Sequence edits to a minibinder against Bibersteinia trehalosi hemagglutinin

The target is hemagglutinin from Bibersteinia trehalosi, possibly a single domain of it. The site considered here spans strands, helices and adjoining loops. All structures and binding outcomes below come from computational prediction, not measurement.

Target sequence: MGMKNGLNRVVGVYKGVSEKEVKALFMRLGGVNKLPTSVENEKYTKLNGKKALRYTVTTPNGDKITLRNFSETSEVSSAKWTLDIPVSVGKKTKIVELKFQ

Starting binder: QSVREILENFIESARSFFRSFSKEVEELYEEYLENRKKKGGEEEEEDVMEEFILQIKAFRMLMYIMTYLPIRRLRAAAEEEARERRRRRRRRQ

The two are predicted to dock like this:
Amino acid sequence: MGMKNGLNRVVGVYKGVSEKEVKALFMRLGGVNKLPTSVENEKYTKLNGKKALRYTVTTPNGDKITLRNFSETSEVSSAKWTLDIPVSVGKKTKIVELKFQ
Amino acid sequence: QSVREILENFIESARSFFRSFSKEVEELYEEYLENRKKKGGEEEEEDVMEEFILQIKAFRMLMYIMTYLPIRRLRAAAEEEARERRRRRRRRQ
């Protein structure tokens, strides 16, 4: 595994952004005009009592960004959607998270 | 010039300015890494610089999001107004 625990960093928390707008932003950042097929996380679907979905797009510059409606941490999250974006810092890659409440 | 056009122009100018600033900071960081190889730097200083660069890149993403969503909302409102005008014209015929 090339990524360590704790490499993800929450850098933005937004209110008042609709699900449609979050998906539009994801598609814009990903350089696509349609959402890709989601992948369901069955563990978190069972745990949360609603479908836990992840969308993944490879951007034109080769980065993989994701959009998800579930959290993998033990912390109870108020965010409905999270964008995960890889950011290069020197030789390292860190994942930044944008959370939409 | 409409209010929408004024806002869009202001947002685009802000994006351009911040992009130039972020690029300059990234170049300074790469220069720092190169000098560190020559001089043997401390691990803690490297971590501090990495966090700084991460914050700059994250701020660039925040600026993009903060400007993208308002423009999208203004465009959606304009489209809804146009649809309402078409519906009103049809009812009058």

Each candidate is made by editing the parent, the best binder so far, and its edits are dropped unless it becomes the new parent.

The first candidate carries M66F and R73T in the binder's second helix. Neither old residue has assignable contacts, because the starting design cannot be placed reliably on the target. Judged against the parent, the predicted hold is looser. The candidate's placement is also uncertain, so contacts offer no explanation.

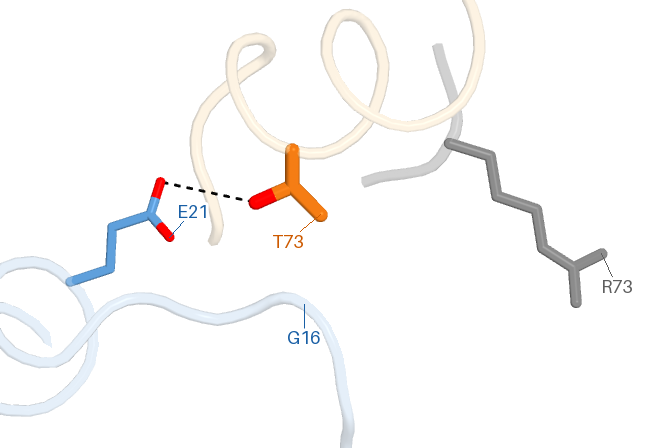
R73T near target G16 and E21, with the old binder laid onto the new pose, the old side chain gray, the new one orange and target residues blue. Dashes in these pictures mark polar contacts in a single prediction; the discussion ignores those that don't recur across predictions.

K38R in the first helix comes with K57A and I65A in the second, again with no defined prior contacts. The bottom line is poorer predicted binding. No dependable pose emerges to suggest why.

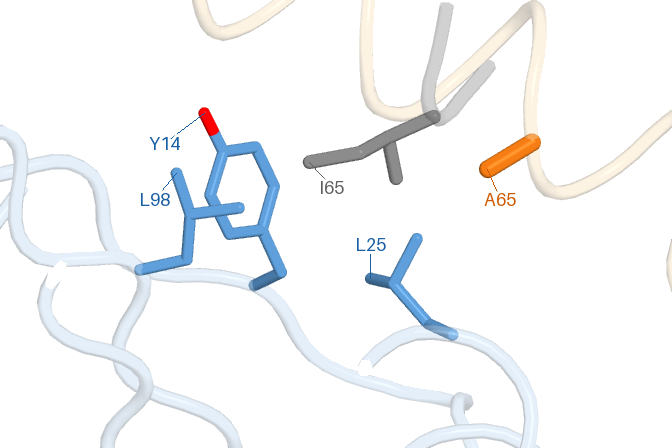
I65A with target Y14, L25 and L98.

E24D shortens an acid in the first helix and M61L changes a hydrophobic residue in the second, both of unknown contacts. With these edits, the binder is expected to bind more avidly, and it becomes the parent. It now adopts a well-defined pose, with L61 against target I85 and V96 and no consistent partner for D24. Leucine plausibly suits these nonpolar strand residues, although neither edit is tested alone.

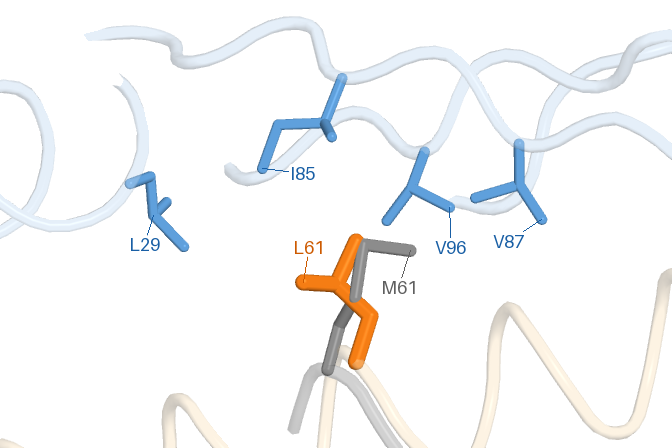
M61L with target L29, I85, V87 and V96.

L54K, K57N and L62A alter the second helix. L54 lies against target V87, S88, V89, K92 and K94; K57 touches target V87 and V89 and hydrogen-bonds to the S88 backbone; L62 meets target V96. The predicted outcome is a large loss. The pose becomes uncertain, perhaps because nonpolar coverage of the strands is stripped away.

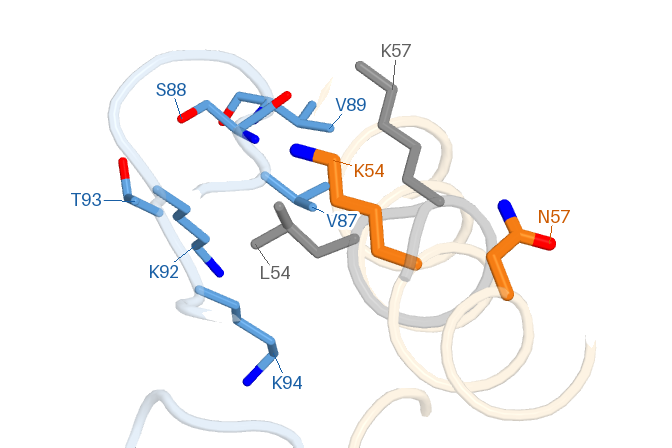
L54K and K57N laid onto the earlier pose, with target V87, S88, V89, K92 and K94.

D47T, E51D and L61F come next. D47 has a backbone hydrogen bond with target K92, E51 forms a salt bridge with target K94, and L61 rests on target I85 and V96. The candidate is predicted to underperform the parent badly. It has no reliable placement; phenylalanine may be too bulky, but the edits cannot be separated.

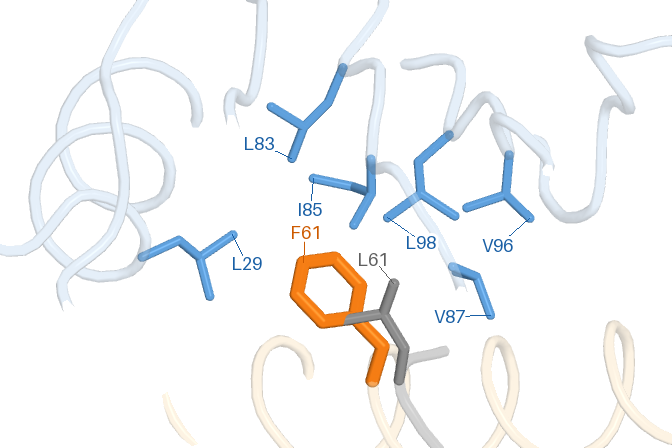
L61F with target L29, I85, V96 and L98.

Y68E and R73H lie further along the second helix. Y68 leans on target L25 and R28, while R73 pairs with target E21 and hydrogen-bonds to the target G16 backbone. The modelled hold is far looser than the parent's. No clear pose remains, possibly reflecting the loss of both ring packing and charge pairing.

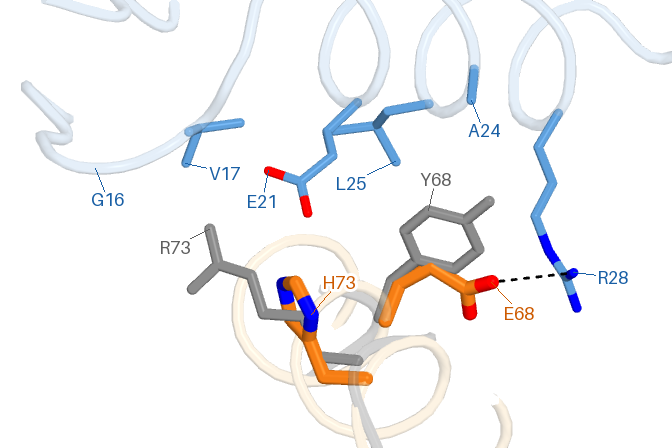
Y68E and R73H with target G16, E21, L25 and R28.

Q55T changes a residue that only grazes target V10 and K94, and A82R changes one with no lasting contact. The net result is much poorer predicted binding. The pose is unresolved, which such sparse contacts do not explain.

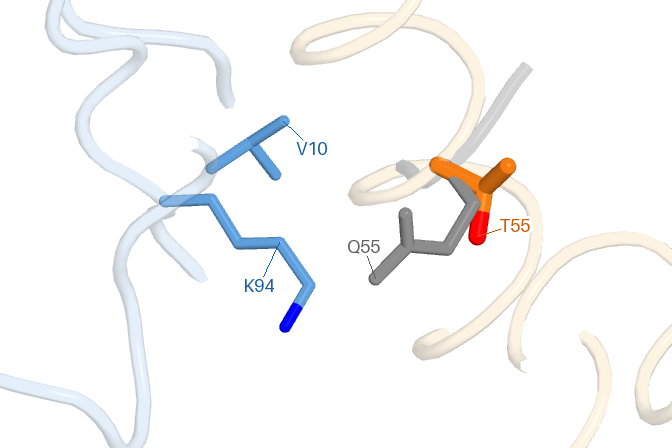
Q55T laid onto the earlier pose, with target V10 and K94.

R73Y alone replaces the arginine that engages target G16 and E21. The binder is expected to bind far less avidly. It loses its defined pose, probably because neutral tyrosine cannot reproduce the salt bridge.

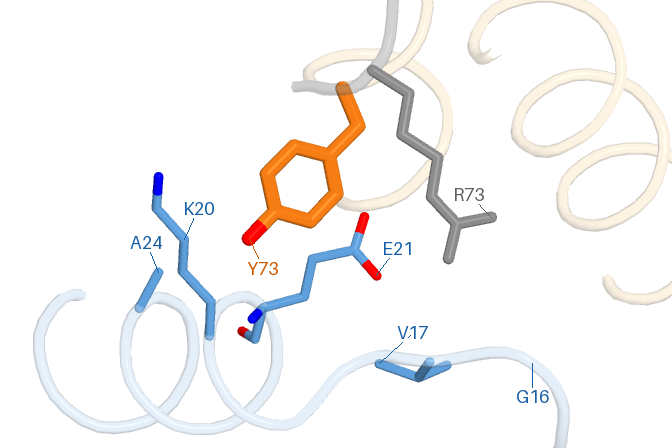
R73Y laid onto the earlier pose, with target G16, V17, K20 and E21.

Y64M, I65M and R73L are combined. Y64 hydrogen-bonds to target R28 and touches target L29, I65 contacts target Y14, L25 and L98, and R73 engages target G16 and E21. The computed outcome is a large loss. Placement is unreliable, and removing the arginine may be enough to account for that.

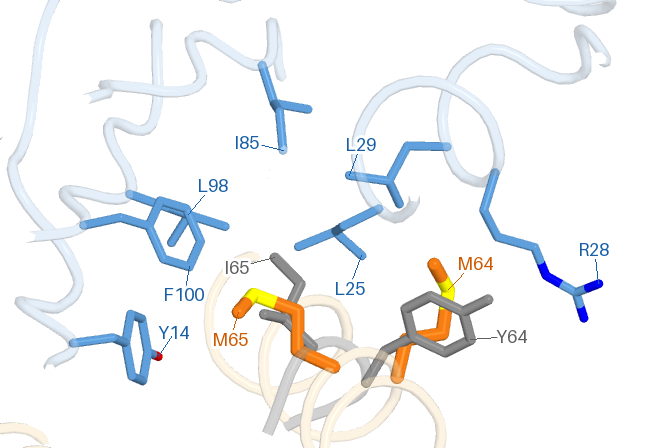
I65M and Y64M with target Y14, L25, R28, L29 and L98.

Q55Y enlarges the residue that brushes target V10 and K94, while K57N shortens the one spanning target V87, S88 and V89. The candidate underperforms the parent in the prediction. Y55 settles on target V10 and binder L62 gains a backbone hydrogen bond with target Y14. However, N57 scarcely reaches its former partners and binder E50 leaves target V89, losses that may outweigh the gains.

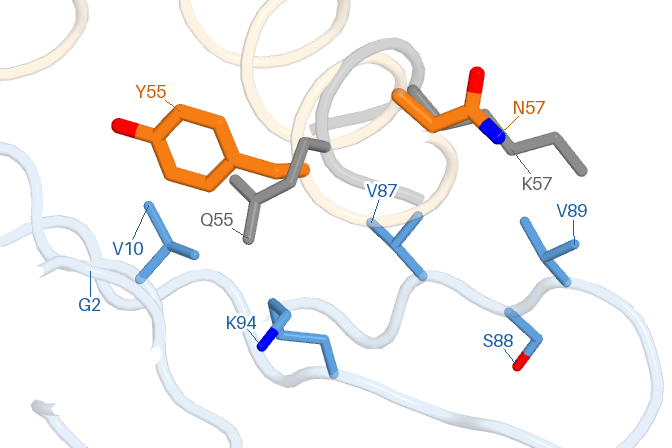
Q55Y and K57N with target V10, V87, S88, V89 and K94.

R73A removes the side chain that reaches target G16 and E21. The predicted hold is much looser. No trustworthy pose is found, and since a small residue fares as badly as tyrosine, lost polar bonds are a likelier cause than crowding.

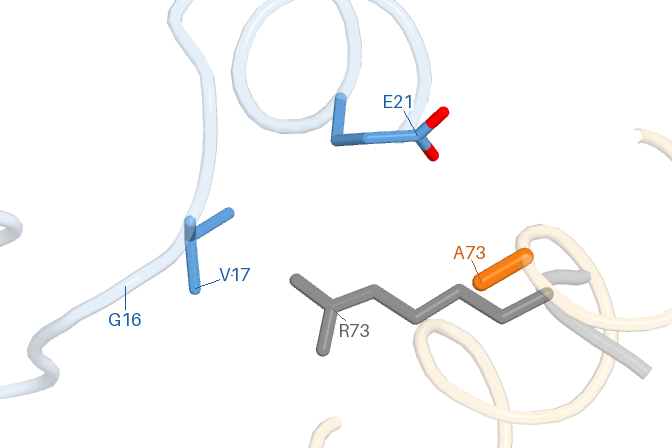
R73A with target G16, V17 and E21.

E51I removes the acid paired with target K94, and I53V trims a residue touching target V89. The upshot is far poorer predicted binding. The pose is undefined; lost charge pairing, reduced packing or both could be responsible.

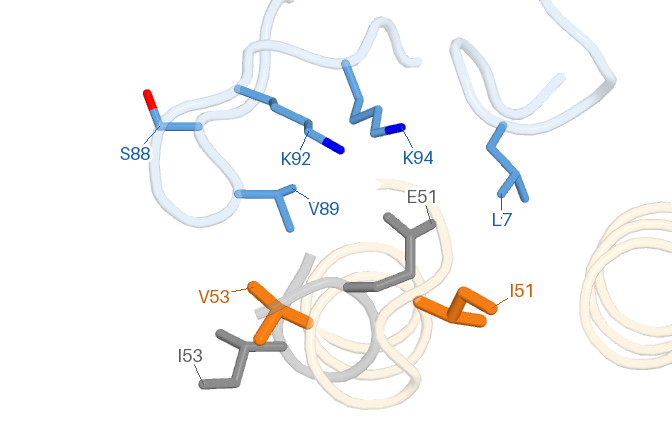
I53V and E51I with target V89, K92 and K94.

L54V shortens the leucine on target V87, S88, V89, K92 and K94, while L69F enlarges the one on target V17. The binder is expected to bind about as before. V54 keeps the same partners, F69 adds target Y14, E21, L25 and F100, and binder S13 meets target M1. Binder D47 loses its hydrogen bond with target K92 and binder E50 its packing there, so the changes may cancel.

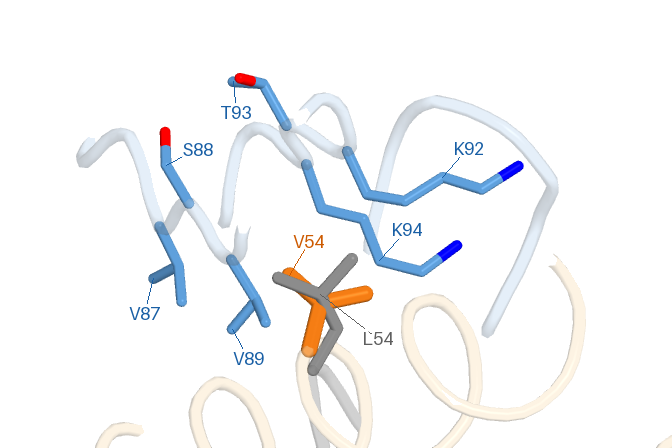
L54V with target V87, S88, V89, K92 and K94.

E50Q neutralizes an acid lying against target V89 and K92, and R73S replaces the arginine bonded to target G16 and E21. Relative to the parent, the computed outcome is a large loss. The binder cannot be placed with confidence, which the missing arginine could explain without any contribution from E50Q.

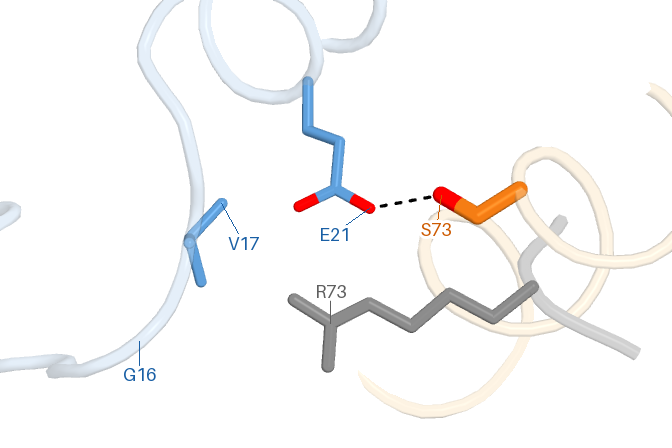
R73S with target G16, V17 and E21.

P70F replaces a second-helix proline that has no persistent target contact. The candidate is predicted to outperform the parent and takes its place. F70 also has no consistent target partner, and binder D47, E51 and L54 lose interactions with target K92, K94 and S88, respectively. Contacts do not explain the gain, but proline interrupts helical hydrogen bonding, so its removal may steady the helix.

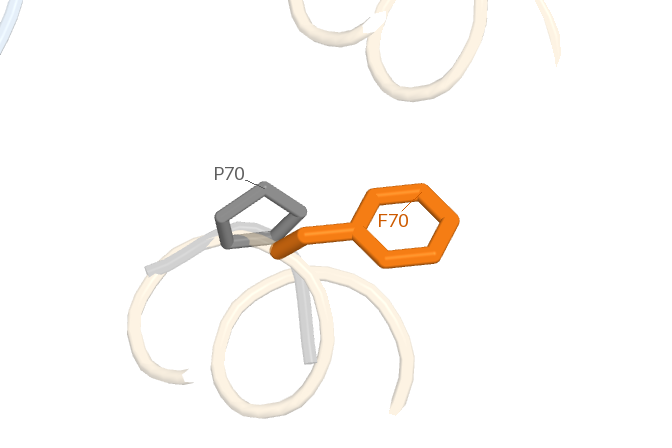
P70F, with no target residue near enough to draw.

E51D shortens an acid that now has no stable partner, and L69I reshapes the residue on target V17. The predicted hold is neither firmer nor looser. D51 hydrogen-bonds to the target G6 backbone and I69 stays on target V17, consistent with conservative changes being tolerated here.

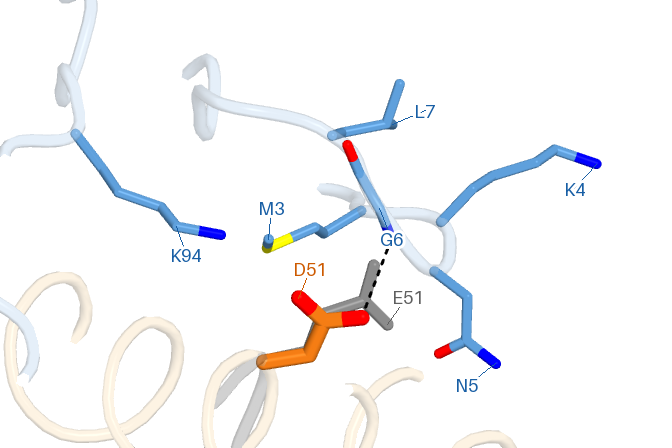
E51D with target N5, G6, L7 and K94.

L62W enlarges a residue that now rests on target Y14. The bottom line is essentially unchanged predicted binding. W62 stays on target Y14 as the pose shifts, while binder E51 regains its salt bridge with target K94, and binder L61 and M66 reach target L98 and Y14, respectively. The shift may make room for the ring, but the contacts do not show why no benefit follows.

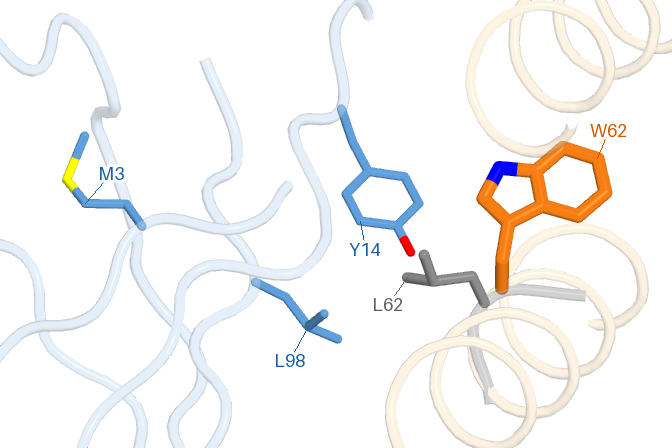
L62W with target M3, Y14 and L98.

S20D changes a first-helix residue with no regular partner, L62T shrinks the one on target Y14, and I65A shrinks the one on target Y14 and L25. The binder is expected to bind more avidly and becomes the parent. D20 remains unengaged, T62 touches target V11 and Y14, and A65 keeps target L25. Binder K57, A58 and L69 gain packing on target S88, V96 and E21, respectively. Smaller side chains may let the helix sit closer, though no single edit can be credited.

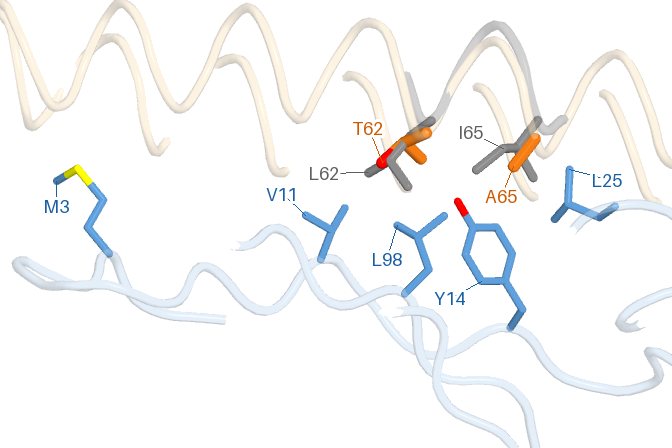
L62T and I65A with target V11, Y14, L25 and L98.

Q55M replaces a glutamine that now only skims target R9, and T62V replaces the threonine on target V11 and Y14. The predicted outcome is a gain, and both edits are kept. The pose shifts, with M55 against target N5 and V62 against target M3, also forming a backbone hydrogen bond with target Y14. Binder S13 and S16 engage target M1, while binder E50, K57 and A58 lose interactions with target K92, S88 and V96, respectively. Together, the less polar side chains may favor packing against the target's N-terminal strand.

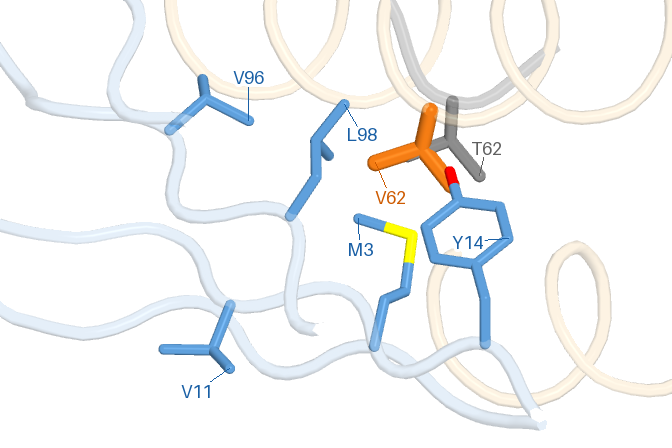
T62V with target M3, V11, Y14 and V96.

This last candidate is the best overall, carrying S20D, E24D, Q55M, M61L, L62V, I65A and P70F. It has a confidently modelled interface and is predicted to bind far better than the starting design.

Final binder: QSVREILENFIESARSFFRDFSKDVEELYEEYLENRKKKGGEEEEEDVMEEFILMIKAFRLVMYAMTYLFIRRLRAAAEEEARERRRRRRRRQ

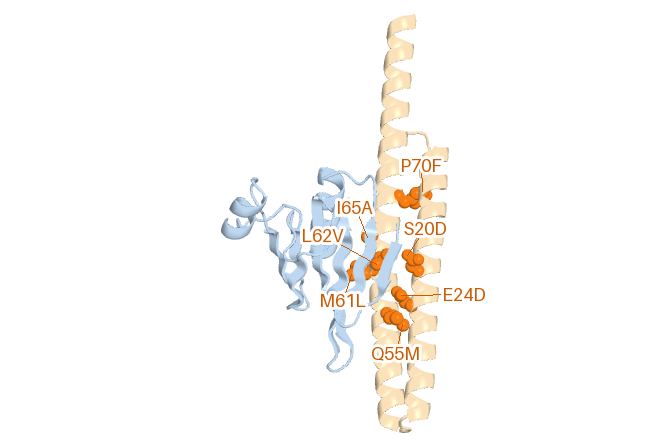
The final complex, with the target pale blue, the binder pale orange and side chains that differ from the start shown as orange spheres.

The predictions favor a binder whose second helix lays a nonpolar face across the target, with complementary charges at either end. An aliphatic residue at binder position 54 covers target V87 and V89, leucine at 61 meets target I85 and V96, and the long K57 side chain reaches target V87 and the S88 backbone. Binder Y64 and Y68 lie on the target helix around R28. Small residues at 62 and 65 and methionine at 55 accompany predicted gains, although only in combined edits, and position 69 appears to accept several hydrophobic shapes.

The clearest preference is for arginine at binder position 73, opposite target E21 and the G16 backbone, since every candidate lacking it is predicted to bind less well. At the other end, binder D47 and E51 pair with target K92 and K94. The first helix adds contacts with target M1 through N5, including aromatic packing from binder F17 and F21 and salt bridges from binder D24 and E27 to target K4. The predictions argue against proline at 70 and against replacing R73. Less certainly, because these edits never occur alone, they also disfavor charge at 54 or 68, a shorter side chain at 57, a nonpolar residue at 51 and a bulky ring at 61.